User: My minibinder covers a largely hydrophobic patch of strands and loops, plus a nearby helical stretch, on a T9SS C-terminal target domain-containing protein from Bacteroidota.

Target: MKQTVLLVLFTLFTLTAFGQTSFNDRLNVDFQSEKIDIKVYPNPVVDNLKVSHHDDIEKVQIFNLVGKTVKTYDYLKGRNYYVGDLPKGIYLVQFSDRKSKAIVTKRISKR

Starting binder: SSLVDRIEELIVGFALLLLNTPDPQLKQYFQAAVQGIQAFKEEVKRQGGDSEEAREEVKRIEEALEVWMEEMRKRQQ

Modelled complex:
């Protein structure tokens, strides 16, 4: 554990030293959300997730924080997306278009 | 917000980078970063949640995330 933390810290230190030059503006950490406003609710969620309508959505995927896909759904207007079987925690919900291109990714909290 | 909450936001930020980069070498790097920051969060929680050393490390990780978010934005243009 301590060595794993030290290895990550050394890697992040290299990035920090490289990136300490000339950055005056802070960036939004959710860089895709500034383009598309898709709402996912309720958040926190217990059993069923709903998605606001957007014309380009074809697929809804849910990932855990290490990038593993835990759910995949075809998008349908007004559909409930069952997540009640997922462990409690934070998940990322990614919306993709017809060509499987990610439109936006949203954070949810599962209770 | 608590220091643990700030660390969770960093995990989410690097997970977003992981999902949205096509470069497999960067994916491996971001995946390792997520795992390491998760371990750091657990260590901070075990130590009672707040120390000057932990606050400084969180600030370094926040700066690194900003750098990578900017780099990924440039690559998408």
């Amino acid at each position: 554990m301590k060595q794993t933390v030290l290895l990550v810290l050394f890697t992040l230190f290299t990035l920090t030293a490289f990136g300490q030059t000339s950055f005056n503006d802070r960036l939004n950490v959710d860089f895709q959300s500034e383009k598309i406003d898709i709402k996912v609710y309720p958040n926190p969620v217990v059993d069923n997730l709903k998605v606001s309508h957007h014309d380009d959505i074809e697929k809804v995927q849910i990932f855990n924080l290490v990038g593993k896909t835990v759910k995949t759904y075809d998008y349908l207007k007004g559909r409930n997306y069952y997540v009640g079987d997922l462990p409690k925690g934070i998940y990322l919900v990614q919306f993709s278009d017809r060509k499987s291109k990610a439109i936006v990714t949203k954070r949810i909290s599962k209770r | 917000s608590s220091l643990v909450d700030r660390i969770e936001e960093l995990i989410v930020g690097f997970a977003l980078l992981l999902l949205n980069t096509p470069d497999p070498q960067l994916k491996q790097y971001f995946q390792a970063a997520v795992q390491g920051i998760q371990a750091f969060k657990e260590e901070v929680k075990r130590q009672g949640g707040d120390s000057e050393e932990a606050r400084e490390e969180v600030k370094r990780i926040e700066e690194a995330l900003e750098v990578w978010m900017e780099e990924m934005r440039k690559r998408q243009q």

How are mutations to it judged?

Expert: Each design is compared with the parent sequence, the best so far, and only improvements carry forward. All structures and binding outcomes here are computed predictions, not measurements.

User: If the binder carries A to S at position 15, does it bind more strongly?

Expert: Yes, predicted binding strengthens. In the binder's first helix, A15 rests against target L65. Serine keeps that contact and adds a hydrogen bond to the L65 backbone, as the pose shifts. Its hydroxyl probably helps by supplying a polar partner with little extra bulk. S15 joins the parent sequence.

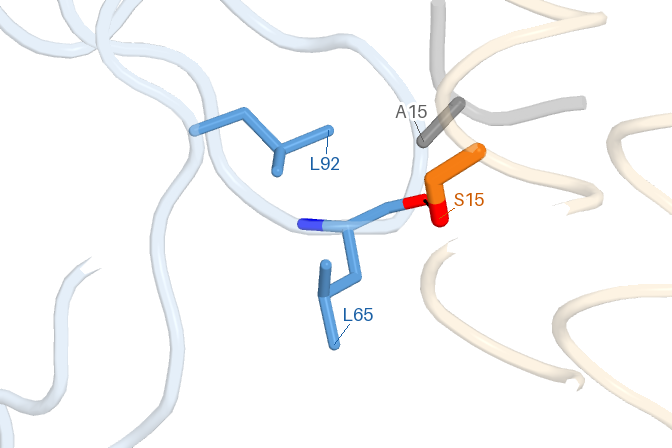
A to S at position 15, with the old side chain gray, the new one orange, and target L65 and L92 blue. Each close-up shows one of several predicted models, with close polar atoms joined by dashes; the text counts only contacts that most of the models share.

User: Characterise the effect of L to Y at position 16 with Q to R at position 31.

Expert: Unfavourable: modelled binding suffers. The pose shifts, and binder position 16 trades target L92 for F31 while keeping T105. Binder R31, like the glutamine, hydrogen bonds to the target's V66 backbone. Losing the hydrophobic L92 contact may be the cost, though neither mutation is isolated.

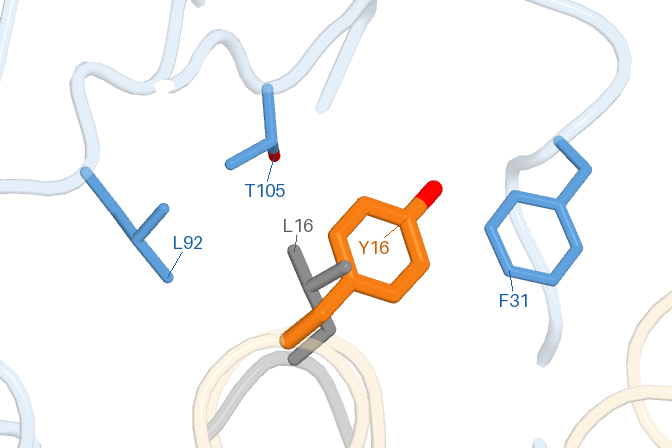
L to Y at position 16, with target F31, L92 and T105.

User: Tell me whether R to A at position 75 binds better or worse than the parent sequence.

Expert: Neither; predicted binding is about equal. This position in the binder's third helix makes no lasting target contact with either side chain.

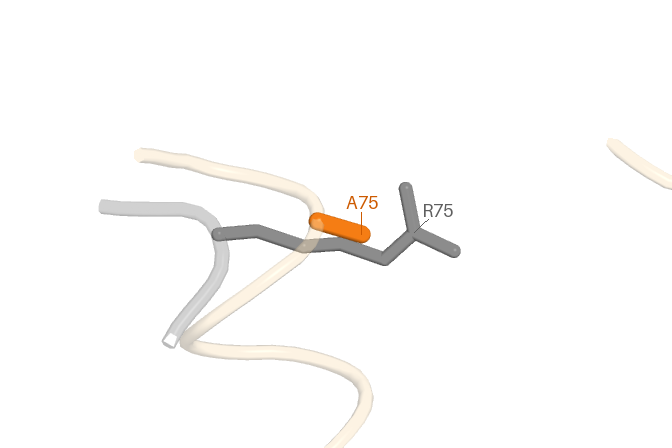
R to A at position 75, with no target residue nearby.

User: Evaluate L to K at position 26: better binder, worse, or equivalent?

Expert: A far worse binder, by prediction. Neither residue, in the binder's second helix, steadily touches the target, yet the binder adopts a different pose. Direct contacts don't explain the loss.

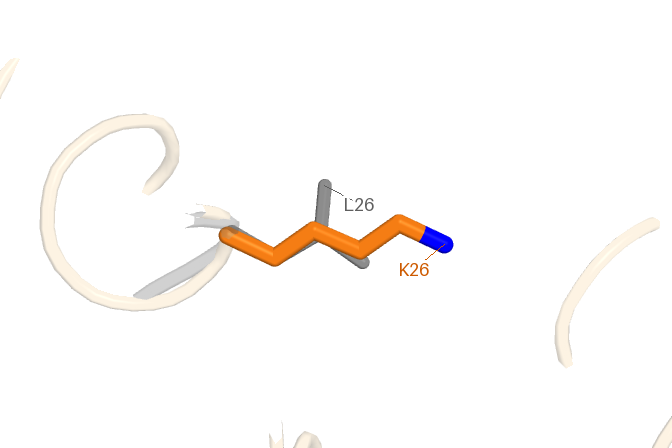
L to K at position 26, with no target residue in range.

User: Would P to R at position 22 strengthen binding?

Expert: No, it is expected to weaken. This binder loop position has no stable target contact before or after. Elsewhere, binder R73 gains contact with target V29, which leaves the decline unexplained.

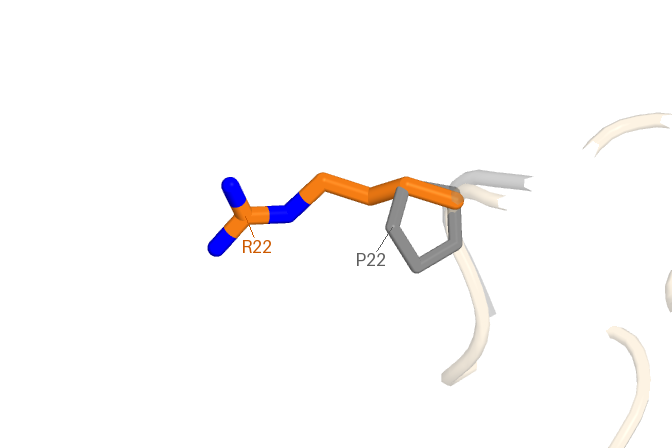
P to R at position 22, with no target residue close by.

User: What is the effect of R to S at position 75?

Expert: Strongly unfavourable: predicted binding drops, and the binder cannot be placed reliably. Binder R75 has no steady target contact and alanine is tolerated there, so losing arginine does not by itself account for this.

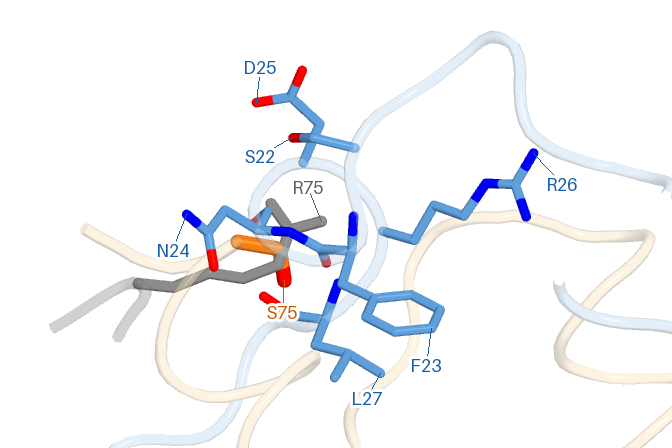
R to S at position 75, overlaid on the parent pose, with target S22 through L27.

User: Is binding better or worse with M to F at position 72 and R to H at position 75?

Expert: Neither; computed binding is similar. Binder M72 lies against target F31, a contact phenylalanine loses, while position 75 stays unengaged. In the shifted pose, binder Y29 gains target F13 and binder W68 loses target L15, so the changes may offset one another.

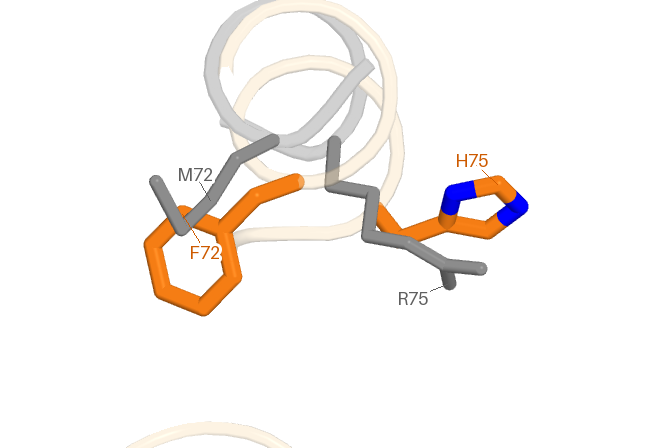
M to F at position 72 and R to H at position 75, with no target residue nearby.

User: Evaluate L to E at position 18.

Expert: A far worse binder is predicted. L18, in the binder's first helix, nestles against target V66 and G67, whereas the glutamate design has no dependable pose. A charged group is probably costly to bury against this nonpolar loop surface.

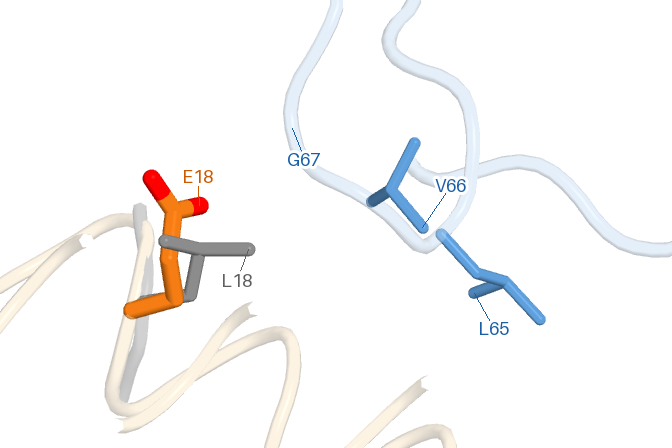
L to E at position 18, overlaid on the parent pose, with target L65, V66 and G67.

User: If the binder carries A to W at position 32, does binding get stronger?

Expert: No, modelled binding stays about the same. The pose shifts, but neither alanine nor the much larger tryptophan finds a steady partner on the target.

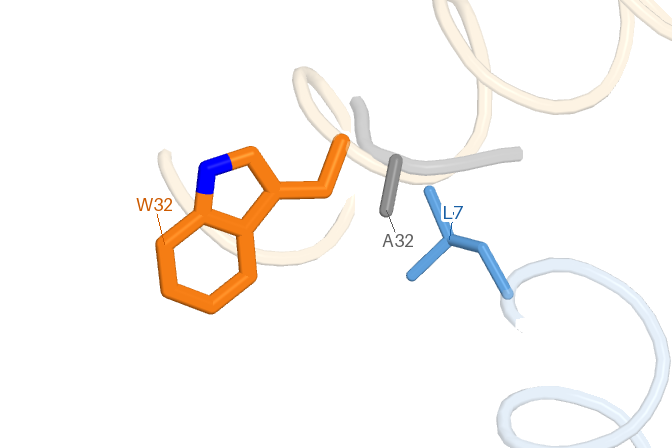
A to W at position 32, with target L7.

User: Characterise L to V at position 10 together with Q to M at position 38.

Expert: Highly favourable: predicted binding improves greatly. In the binder's second helix, Q38 only grazes target L65 and V66, while methionine packs against both. Its flexible, nonpolar chain plausibly suits that hydrophobic pair. Binder position 10 has no steady target contact in either design, but the mutations' contributions cannot be separated. Both enter the parent sequence.

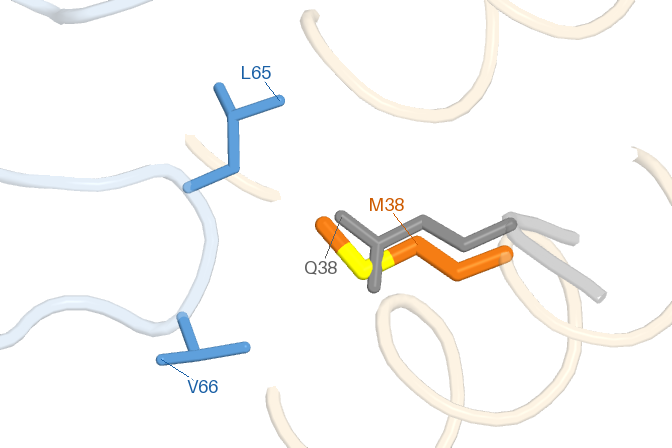
Q to M at position 38, with target L65 and V66.

User: Does Q to M at position 35 leave binding better or worse?

Expert: Much worse, in the prediction. Binder Q35 merely brushes target V66, and with methionine the binder's placement becomes uncertain. So faint a contact doesn't explain so large a loss.

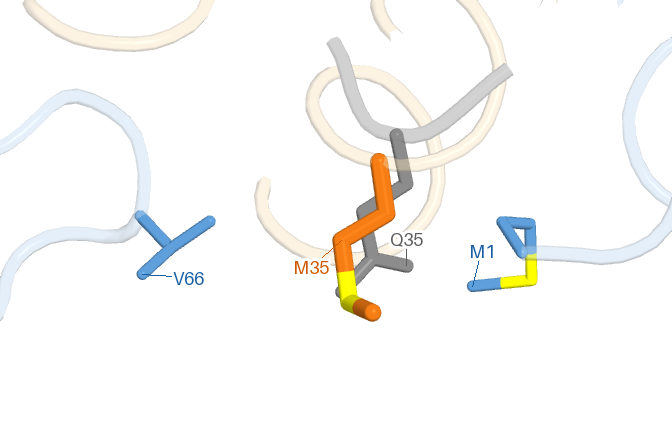
Q to M at position 35, with target M1 and V66.

User: Evaluate G to S at position 36: better, worse, or equivalent?

Expert: Equivalent, as modelled. Binder G36 skims target V5, and after a pose shift serine skims target L6 and F10. One marginal contact seems as good as another.

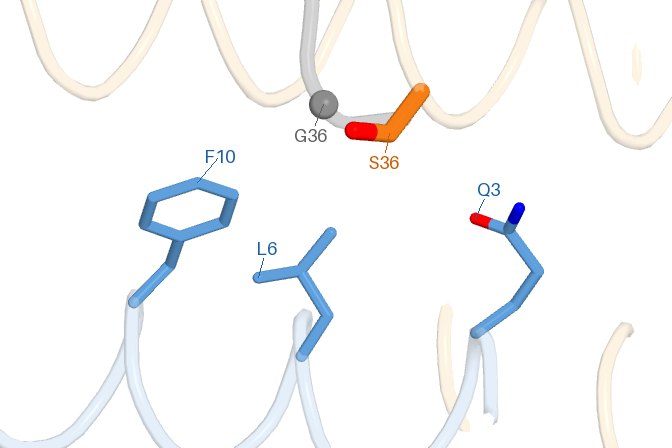
G to S at position 36, with target Q3, L6 and F10.

User: Would E to Y at position 9 make binding stronger?

Expert: No, predicted binding weakens sharply. E9, in the binder's first helix, forms a salt bridge with target R107, and the tyrosine design yields no trustworthy pose. Neutral tyrosine cannot replace that charge pairing, which likely helps position the helix.

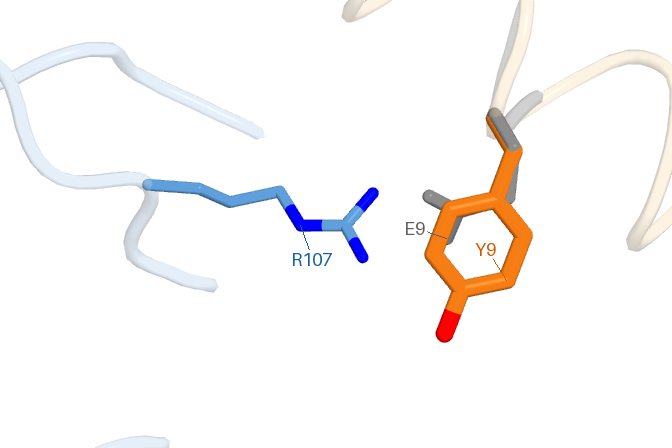
E to Y at position 9, overlaid on the parent pose, with target R107.

User: Characterise the effect of E to M at position 57.

Expert: Neutral: computed binding is essentially unaltered. Binder E57 hardly reaches target L6 and L9, while methionine settles against L9. Binder E8 and V34 also gain contacts with target I90 and L65 respectively, but the added packing brings no evident benefit.

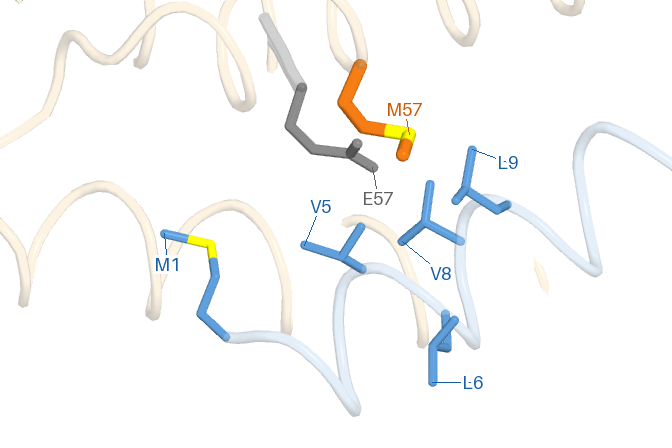
E to M at position 57, with target residues including L6 and L9.

User: Tell me whether L to F at position 16 binds better or worse than the parent sequence.

Expert: Far worse, by prediction. Binder L16 fits against target F31, L92 and T105. Phenylalanine loses L92, and neighbouring binder L17 loses target F31. Tyrosine here also loses L92, suggesting that this site fits branched leucine better than a flat aromatic ring.

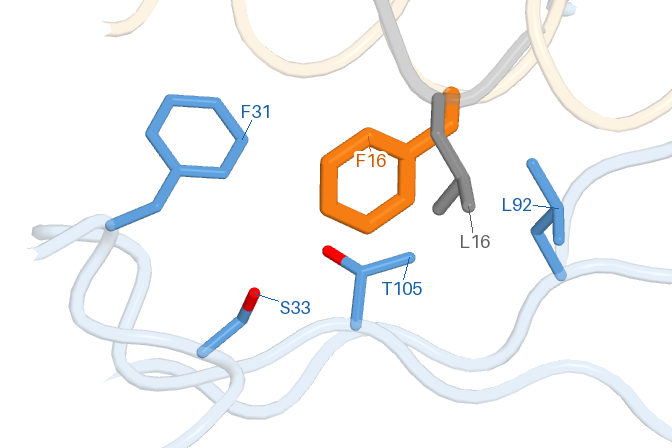
L to F at position 16, with target F31, S33, L92 and T105.

User: Evaluate Q to Y at position 76.

Expert: An equivalent binder is predicted. Q76, near the binder's end, only glances off target F31, and tyrosine holds no contact in the shifted pose. There appears to be little to lose.

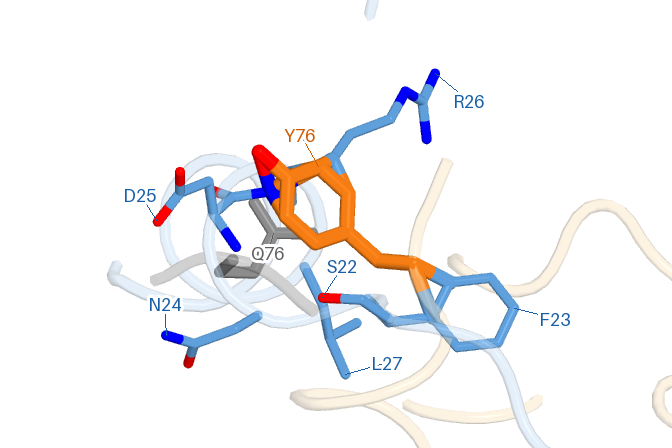
Q to Y at position 76, with target S22 through L27.

User: If the binder carries L to V at position 19, does binding strengthen?

Expert: Yes, it is expected to strengthen. Valine keeps leucine's contacts with target F63 and L92 and adds a backbone hydrogen bond to target Q94. As the pose shifts, binder L18 gains target G67, and binder N20 gains hydrogen bonds to target Q94 and T105. The shorter side chain may let the first helix sit closer to the strands. V19 joins the parent sequence.

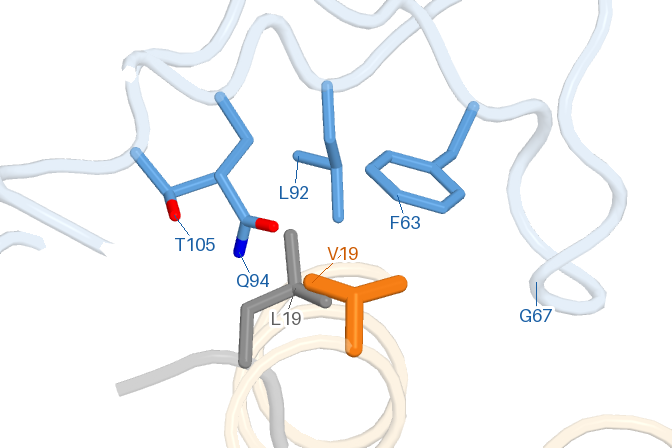
L to V at position 19, with target F63, G67, L92, Q94 and T105.

User: Characterise Q to R at position 31 with E to A at position 63.

Expert: Neutral: predicted binding barely changes. Binder R31 preserves the hydrogen bond to the target's V66 backbone, and A63 gives up only faint contacts with target A17 and Q20. The pose shifts and binder E62 leaves target F23, apparently at little net cost.

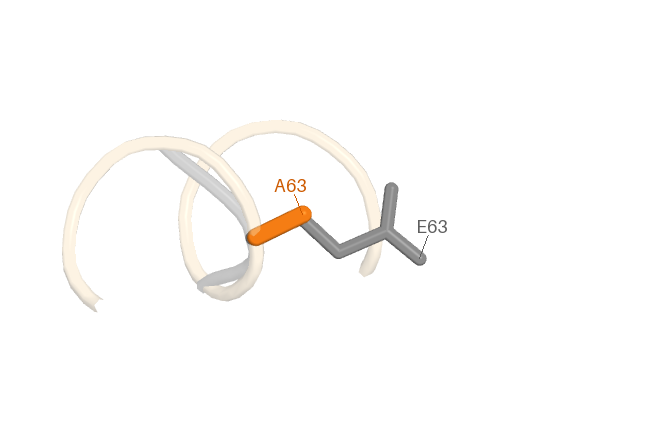
E to A at position 63, with no target residue nearby.

User: Which design is best overall?

Expert: The one combining A to S at position 15, L to V at position 10, Q to M at position 38 and L to V at position 19. It is predicted to bind far better than the start, with a confidently modelled interface.

Final binder: SSLVDRIEEVIVGFSLLLVNTPDPQLKQYFQAAVQGIMAFKEEVKRQGGDSEEAREEVKRIEEALEVWMEEMRKRQQ

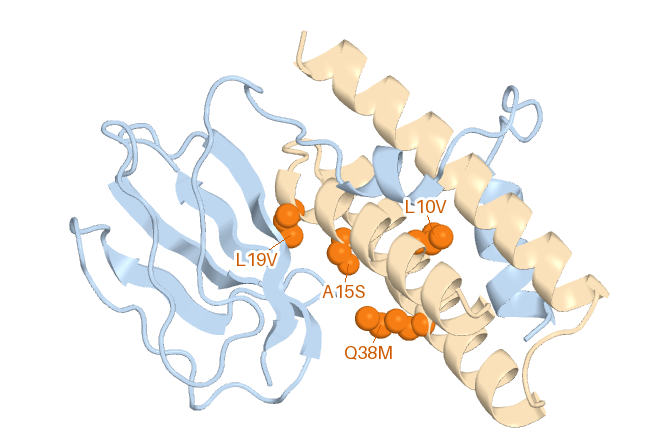
The final complex, with the target pale blue, the binder pale orange and the mutated side chains as orange spheres.

User: What does this target want from a binder?

Expert: The predictions favour nonpolar packing around the target's L65 to G67 loop, from binder I11, V12, L18, V34 and M38, with binder S15 and Q31 hydrogen bonding to its backbone. The gain with M38 is seen only alongside V10, which touches target F23 in the final design.

Along the target's strands, they favour an acidic residue at binder position 9 facing R107, leucine at 16 against L92 and T105, compact valine at 19 against F63 and L92, and polar asparagine at 20 reaching Q94 and T105. From the binder's third helix, E62, L65 and E66 cover target F23, E66 pairs with target R26, and M69 and M72 meet target F31.

They disfavour aromatic rings at binder positions 9 and 16 and glutamate at 18. Positions with little or no contact also need care: binder R22, K26, M35 and S75 each lower predicted binding.